Editing a minibinder against a bacterial Mrr domain protein

The target is a bacterial protein containing a type IV restriction endonuclease Mrr domain.

Target sequence: MTKAIPFYEKRIKSVLLQIGIAESTLLKTHDKVDSSTEFDLFFELDGKTYGIGAKRTLRERYKQFIKTAQMSAIDVMIEVTLGTDLTIEKANAIVNHGIYLFIADEIYHSNVDWQHMANIYSCKDLTLATLQALAKS

Its site includes a helix bearing Phe7, Tyr8, Lys10, Arg11, Ile12, Ser14, Val15 and Gln18. Strands and loops add Lys55, Arg56, Val80, Thr81, Leu82, Cys123, Lys124 and Leu126, and another helix supplies Glu106. The site thus mixes nonpolar surface with mostly positive charges.

The binder is a helical minibinder of 89 residues that meets the target mainly through its first and third helices.

Starting sequence: MTAKEKLELFDEKFDEMDEAVDKLLEEGDVDAAEELLEGFLAEFSALRQQLRDKVSDEDGRDLFEEFTFNFSMFKFHMLTLIRRRRRRQ

Modelled complex:
């Protein structure tokens, strides 16, 4: 009955555990009670809540994640994506709504525009220190 | 074989490599783990290129994009693991 968890979500969860996020605070996406506020991953760190959406490509679906961020009481909203279909317009729409965008490292470094925009990060920067800093912004 | 079935086969290969790397790291052999991973990453980078070169329709594009994201996240996961273990040594 339940849909298999996408492989990339499993890997992102593994990275979170490796950098020190407690497994007890991580929620499985298919176990969430409120399906209208969809995060692929949810966790707590230092009393702050974090929600992560993961999409291989943004297409038009990023607009729904923006709405989720605006309606959610989550302290830190993160979108993880490849970045291959990221445009300046899409990036601005996402970051201007308080969402932190993490893109594949090779894509991050392939275009200086991403490196000059606030709140756009390489996935390589998904570290405990970065996560803690995002909550203080 | 369907695109979904291919992606599942690739995911199994990523899991097998993860287990092999984990075992070497638990044994304390970080250099061996990194060398094994490097060979795998090179092989699957070549596979990624083959999938890109064969894109001729939407199904091929979807397979290529999904594989690329899965491979990128696997690579990120494995390199994070190696980096963490080297800091402990």
């Amino acid at each position: 009955m339940t849909k298999a968890i996408p492989f990339y979500e499993k890997r992102i969860k593994s990275v979170l555990l490796q950098i020190g996020i407690a497994e007890s605070t991580l929620l499985k996406t298919h176990d969430k009670v409120d399906s209208s506020t969809e995060f692929d991953l949810f966790f707590e760190l230092d009393g702050k809540t974090y929600g992560i959406g993961a999409k291989r490509t943004l297409r038009e679906r990023y607009k729904q994640f923006i709405k989720t961020a605006q309606m959610s009481a989550i302290d830190v909203m993160i979108e993880v994506t490849l970045g291959t279909d990221l445009t300046i317009e899409k990036a601005n729409a996402i970051v201007n709504h308080g969402i932190y965008l993490f893109i594949a490292d090779e894509i991050y470094h392939s275009n200086v525009d991403w490196q000059h925009m606030a709140n756009i990060y390489s996935c390589k920067d998904l570290t405990l220190a970065t996560l803690q800093a995002l909550a203080k912004s | 074989m369907t695109a979904k079935e291919k992606l599942e086969l690739f995911d199994e290969k990523f899991d097998e490599m993860d287990e092999a790397v984990d075992k070497l790291l638990e044994e304390g052999d970080v250099d061996a783990a990194e060398e094994l991973l490097e060979g795998f990453l090179a092989e699957f980078s070549a596979l990624r290129q083959q999938l890109r070169d064969k894109v001729s329709d939407e199904d091929g594009r979807d397979l290529f994009e999904e594989f690329t994201f899965n491979f990128s996240m696997f690579k990120f996961h494995m390199l994070t693991l190696i980096r963490r273990r080297r800091r402990r040594q």

All structures and outcomes here come from computation, not from binding experiments. Each candidate carries one or more edits to the parent, the best binder so far, and is compared with it.

Problem. What does F69M, in the binder's third helix, do to the starting design?

Solution. Predicted binding is far weaker, and the parent stays. Phe69 lies against target Tyr8, Lys55, Arg56, Val80, Thr81 and Leu82. With methionine, the binder cannot be placed reliably. This particular parent may depend on the broad, rigid ring to seat it.

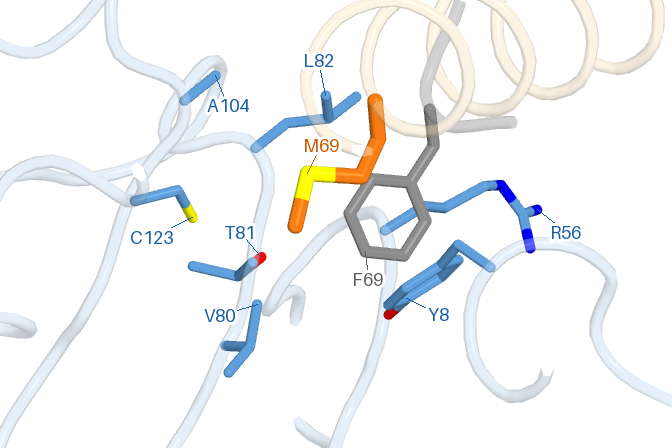
F69M near target Tyr8, Arg56, Val80 and Leu82, with the old side chain gray, the new one orange and target residues blue. These views use one predicted model apiece and draw its polar contacts as dashes; the text goes by what most predictions agree on, which may be fewer bonds.

Problem. How does F76W, a larger ring farther along that helix, fare?

Solution. It is expected to hurt and is dropped. Phe76 rests on target Val15, Cys123, Lys124 and Leu126. Tryptophan adds a hydrogen bond to the Cys123 backbone but loses Lys124. In the first helix, binder Asp15 loses its salt bridges to target Lys10 and Arg11, although Asp18 picks up Lys10. The extra bulk may shift the whole binder.

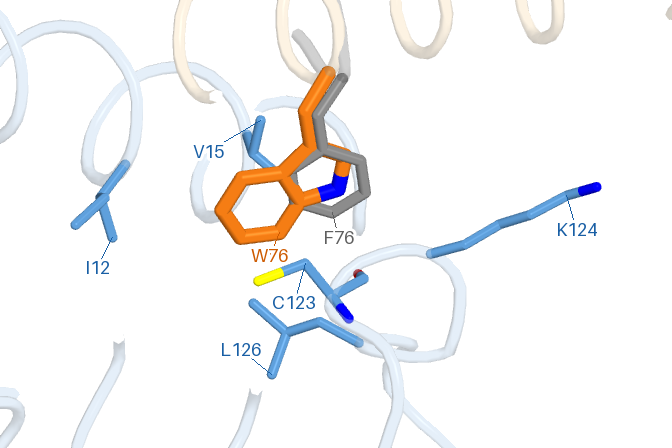
F76W with target Val15, Cys123, Lys124 and Leu126.

Problem. What follows from R48K in the second helix together with F69L?

Solution. The pair brings a large predicted loss and is discarded. Binder Arg48 forms a salt bridge with target Glu106, and Phe69 covers the patch around target Val80. Lysine keeps the charge and leucine stays nonpolar, yet no dependable complex emerges. Losing the ring is a plausible cause, but the edits are not separated.

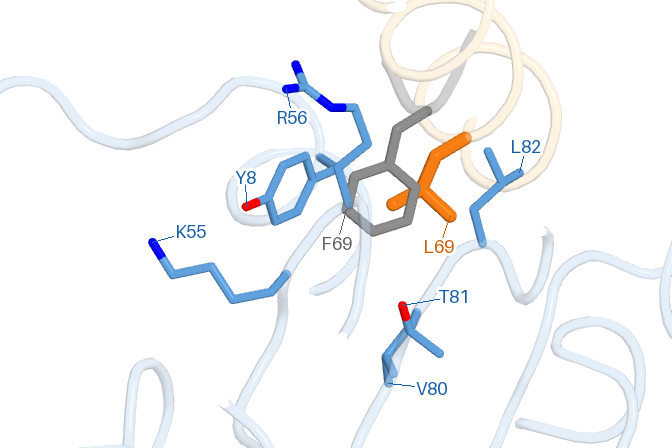
F69L with target Tyr8, Arg56, Val80 and Leu82.

Problem. What about F76S with L81I, both in the third helix?

Solution. Predicted affinity is much lower, so neither is kept. In the parent, Phe76 covers target Val15 and Leu126, while Leu81 touches target Gln18. The candidate's position is uncertain. Small, polar serine would probably leave nonpolar surface uncovered, though isoleucine may contribute too.

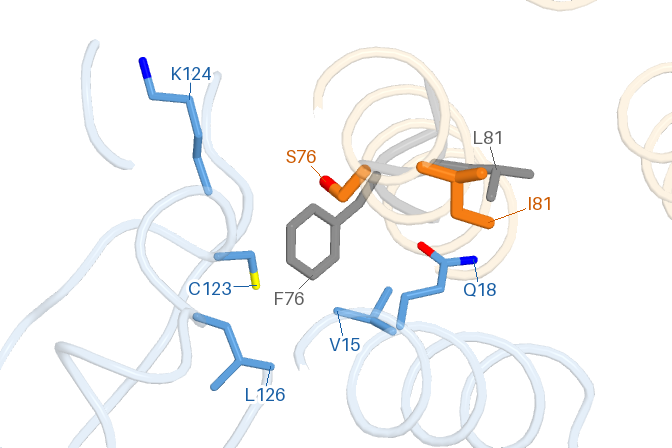
F76S and L81I laid onto the parent's pose, near target Val15, Gln18, Cys123 and Leu126.

Problem. How does the binder respond to H77Q with L81M?

Solution. This is a predicted gain, and the candidate becomes the parent. Binder His77 hydrogen-bonds to target Arg11 and touches Ser14 and Val15. Gln77 gives up Val15 but hydrogen-bonds to both Arg11 and Ser14, as suits an amide that can donate and accept. Met81 replaces leucine's packing against target Gln18 with a backbone hydrogen bond. Binder Asp11 gains salt bridges to target Lys10 and Arg11, while Asp18 loses its bridge. The credit belongs to the pair.

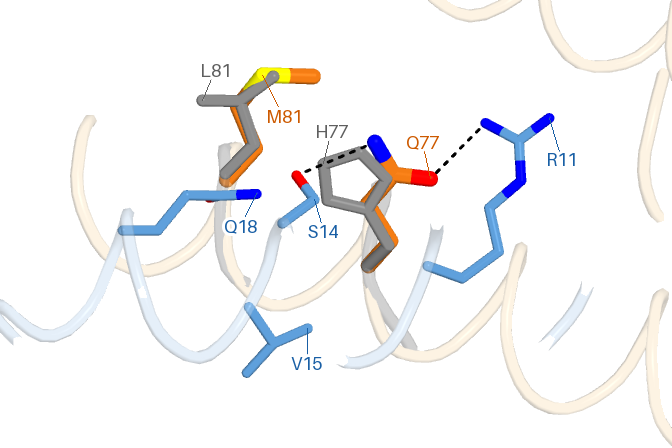
H77Q and L81M with target Arg11, Ser14, Val15 and Gln18.

Problem. With Gln77 and Met81 in place, what do E65Q and F74M do?

Solution. They are expected to hurt badly, and the parent stands. Binder Glu65 pairs with target Arg56 and Arg59, and Phe74 lies against target Arg11. The edits remove a complementary charge and a flat ring. Either could matter, and the candidate gives no trustworthy pose to inspect.

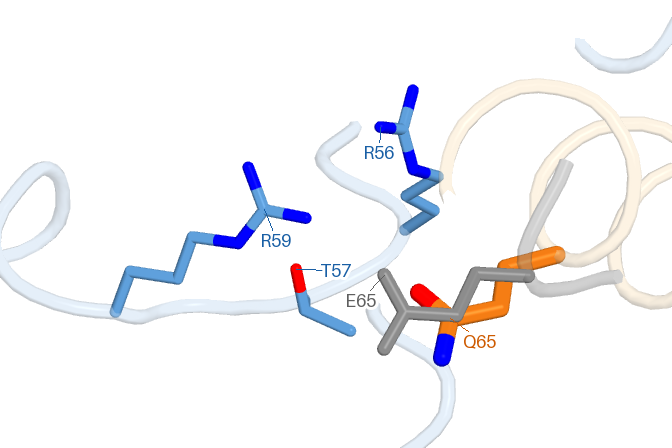
E65Q laid onto the parent's pose, beside target Arg56, Thr57 and Arg59.

Problem. What happens with T68Q and F74D, which puts an acid beside target Arg11?

Solution. Predicted binding is much weaker, and both edits are dropped. Binder Thr68 touches target Leu82, and Phe74 supports Arg11. Aspartate might seem a natural partner for arginine, but no settled complex results. It probably cannot replace the ring's packing, although the longer, polar Gln68 may also be responsible.

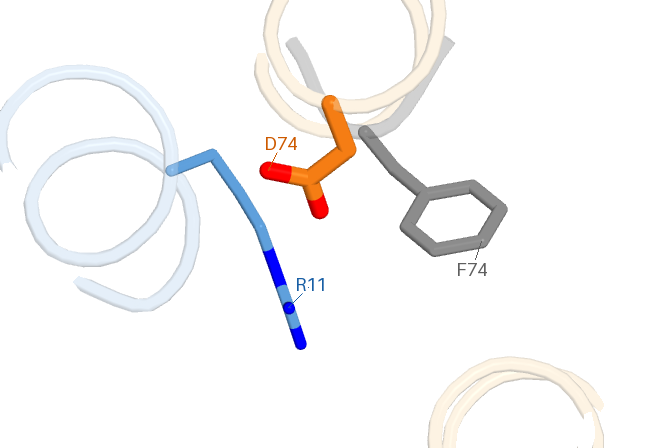
F74D laid onto the parent's pose, beside target Arg11.

Problem. How does M73Y, in the middle of the third helix, compare?

Solution. It gives a large predicted loss, leaving the parent unchanged. Met73 nestles among target Tyr8, Arg11, Ile12 and Val80. With tyrosine, the binder's placement becomes unreliable. Its shape or its hydroxyl may fit poorly in this largely nonpolar spot.

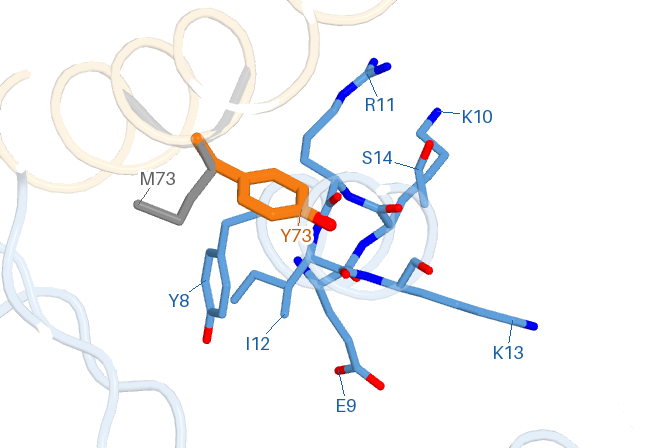
M73Y laid onto the parent's pose, near target Tyr8, Arg11 and Ile12.

Problem. What does F69M do now that the parent carries Gln77 and Met81?

Solution. Predicted affinity is higher, and Met69 is carried forward. Methionine keeps target Tyr8, Arg56, Val80 and Leu82, while the ring's contacts with Lys55 and Thr81 drop away. These contacts do not explain the gain. The same edit was strongly disfavored in the starting design, so its effect depends on the background, perhaps because the edits at 77 and 81 steady the binder.

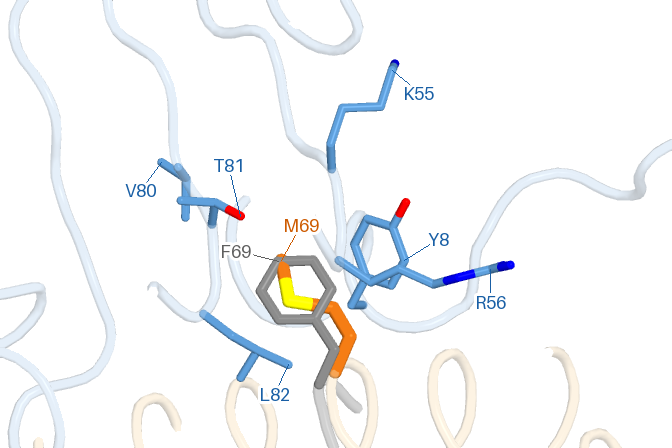
F69M with target Tyr8, Lys55, Arg56, Val80, Thr81 and Leu82.

Problem. What comes of combining M73L and Q77W?

Solution. The result is a large predicted loss, and the parent is retained. Met73 reaches target Ile12 and Val80, and Gln77 hydrogen-bonds to target Arg11 and Ser14. The candidate has no reliable docking position. Leucine has less reach, and tryptophan cannot reproduce the amide's bonding, so either edit could be the cause.

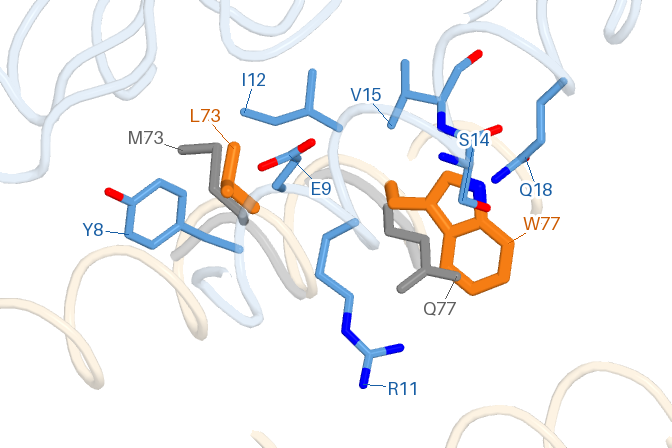
M73L and Q77W laid onto the parent's pose, near target Tyr8, Arg11, Ile12 and Ser14.

Problem. And what of M73W with F76I, about one helical turn apart?

Solution. Predicted binding is stronger, making this candidate the parent. Trp73 keeps methionine's partners and extends to target Val15, Cys123 and Leu126. Ile76 retains Val15, Cys123 and Lys124 but gives up Leu126. Binder Arg48 regains its salt bridge to target Glu106, while Arg84 loses its hold on target Gln18. The smaller residue at 76 seems to make room for the broad ring at 73, though neither edit is tested alone.

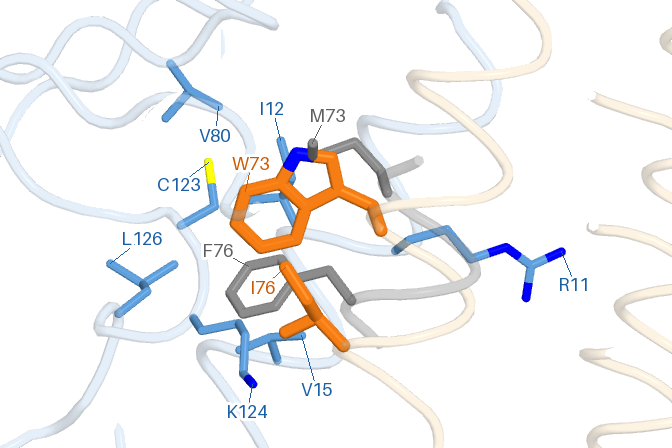
M73W and F76I with target Ile12, Val15, Val80, Cys123 and Leu126.

Problem. What is the effect of R48S with E66L, each removing a charge?

Solution. Predicted affinity is lower, and the edits are set aside. Ser48 makes no lasting contact where arginine paired with target Glu106. Leu66 touches target Tyr8 and Arg56 but cannot form glutamate's salt bridge to Arg56. Binder Trp73 also loses target Arg11, which Gln77 now packs against. The added nonpolar contact apparently does not repay these losses.

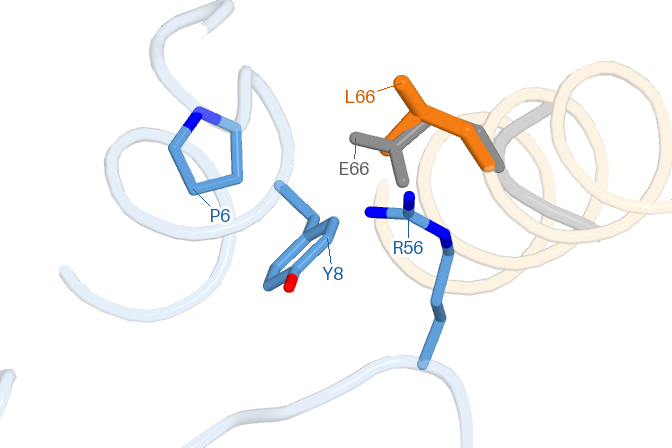
E66L with target Pro6, Tyr8 and Arg56.

Problem. How do the conservative edits I76V and R83K fare?

Solution. Predicted binding is essentially unchanged, so the parent stays. Val76 meets target Val15, Cys123 and Lys124 just as isoleucine does, and binder position 83 has no steady partner as either arginine or lysine. Binder Glu66 picks up target Tyr8 without evident benefit.

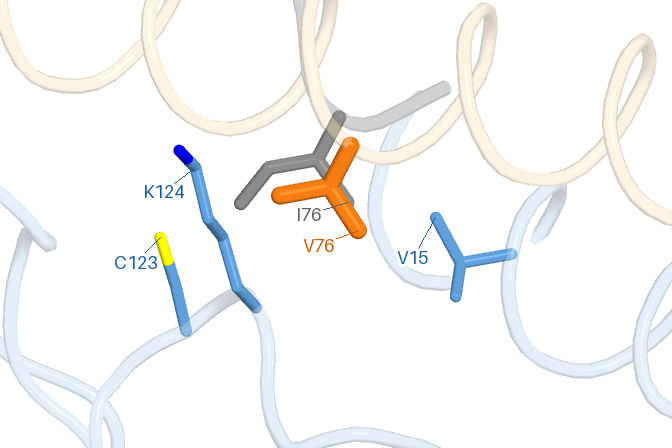
I76V with target Val15, Cys123 and Lys124.

Problem. What does F74Y, which adds only a hydroxyl, do?

Solution. It is expected to hurt greatly and is not kept. Tyr74 still lies against target Arg11, but the first helix loosens: binder Glu8 and Asp11 lose target Phe7, and Asp11 loses its salt bridge to target Lys10. The hydroxyl may disturb how the binder's helices sit together, an effect that the contact with Arg11 alone would not reveal.

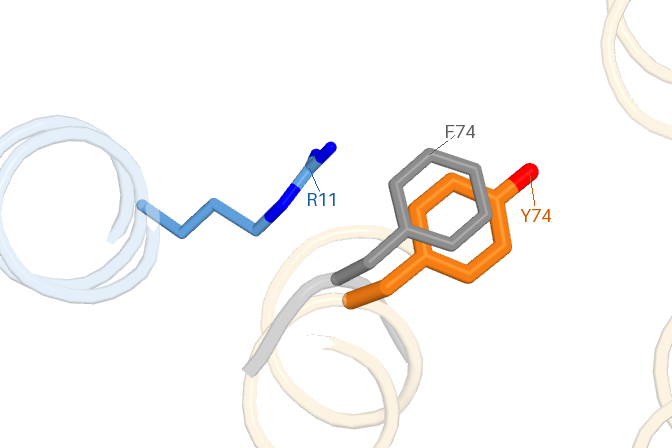
F74Y beside target Arg11.

Problem. What follows from D11K in the first helix and R84L in the third?

Solution. There is a predicted loss, and the parent remains. Binder Asp11 touches target Phe7 and pairs with Lys10 and Arg11, whereas Lys11 holds on to nothing. Binder Asp15 loses its salt bridges too. Leu84 packs against target Gln18, which arginine only grazes, and new polar links form elsewhere, including binder Asp18 to target Arg11. Charge repulsion at position 11 plausibly outweighs these additions.

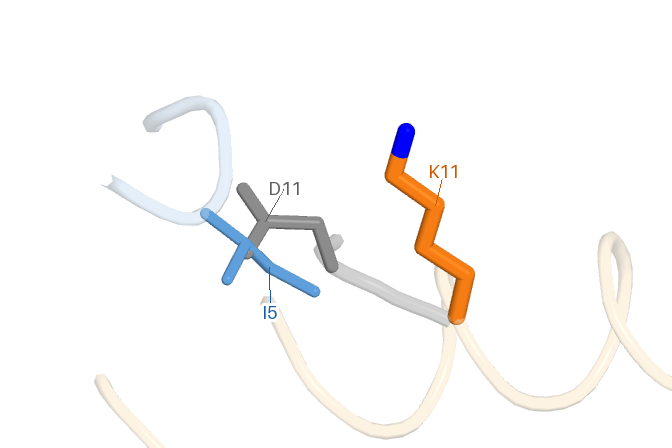
D11K near target Ile5, with the parent laid onto the candidate's pose.

Problem. What does I76V do by itself?

Solution. Predicted affinity stays about level, and Ile76 is retained. Both side chains touch target Val15, Cys123 and Lys124. With Trp73 alongside, isoleucine's extra carbon appears dispensable.

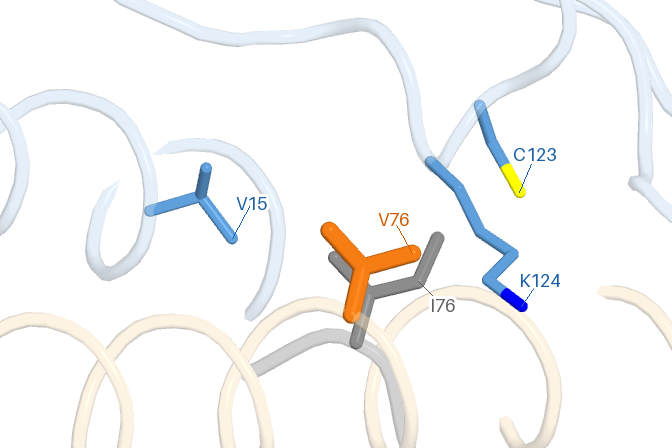
I76V alone, with target Val15, Cys123 and Lys124.

Problem. How does L7Q in the first helix fare with M81F?

Solution. Predicted binding is far weaker, so both are rejected. Binder Leu7 only brushes target Phe7, and glutamine has no steady contact. Phe81 keeps the backbone hydrogen bond to target Gln18 and adds packing. Binder Arg48 loses target Glu106, while Asp18 gains target Arg11. These modest changes do not explain so large a drop.

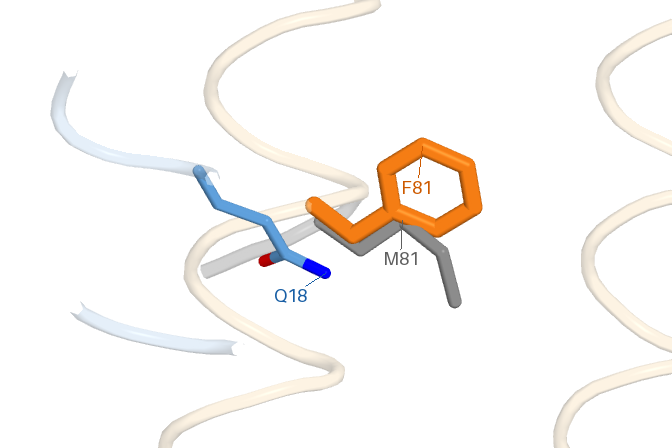
M81F beside target Gln18.

Problem. What happens with D62S and F74R, both in the third helix?

Solution. The pair gives a large predicted loss and is dropped. Binder Asp62 forms a salt bridge with target Arg56, which serine cannot make, and Arg74 would put a positive charge where the ring meets target Arg11. Both look unfavorable, but with no reliable complex their shares are unknown.

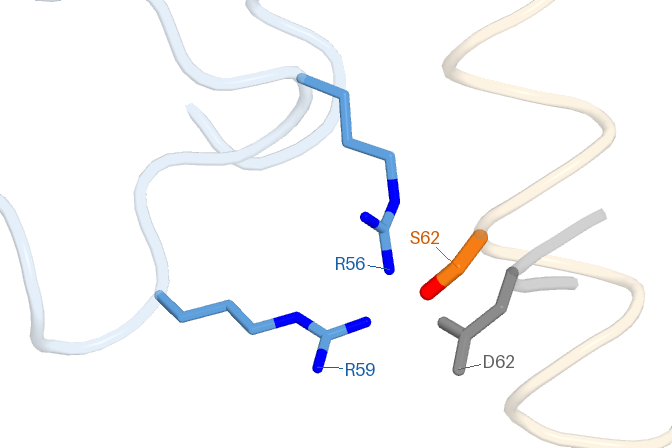
D62S laid onto the parent's pose, beside target Arg56 and Arg59.

The best design overall carries F69M, M73W, F76I, H77Q and L81M. Its predicted binding is far stronger than that of the start, and its interface is modelled with confidence.

Final sequence: MTAKEKLELFDEKFDEMDEAVDKLLEEGDVDAAEELLEGFLAEFSALRQQLRDKVSDEDGRDLFEEFTMNFSWFKIQMLTMIRRRRRRQ

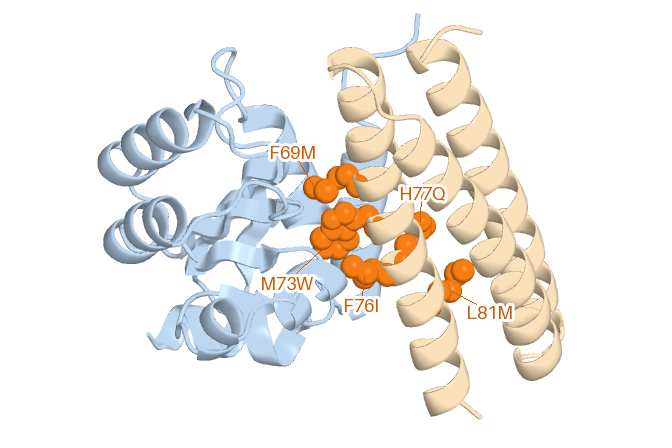
The final complex, with the target pale blue, the binder pale orange and side chains that differ from the start as orange spheres.

For this target, the predictions favor a nonpolar center on the binder's third helix. Met69 covers target Tyr8, Val80 and Leu82, though it is favored only once Gln77 and Met81 are present. Trp73 spans the surface from target Tyr8 and Ile12 to Leu126, partnered by a compact isoleucine or valine at 76. Position 74 is best left as phenylalanine against target Arg11, since every candidate that replaces it is strongly disfavored.

Around that center, the predictions favor complementary polar groups. Binder Gln77 hydrogen-bonds to target Arg11 and Ser14, with the Met81 backbone bonding to target Gln18. Binder Asp11 and Asp15 pair with target Lys10 and Arg11, Asp62 and Glu66 with target Arg56, and Arg48 with target Glu106.

The clearest things to avoid are tyrosine at 73 or 74 and tryptophan at 76, each disfavored as a single edit in the parent tested. Removing or reversing the paired charges also looks unwise, although that evidence comes from combined edits.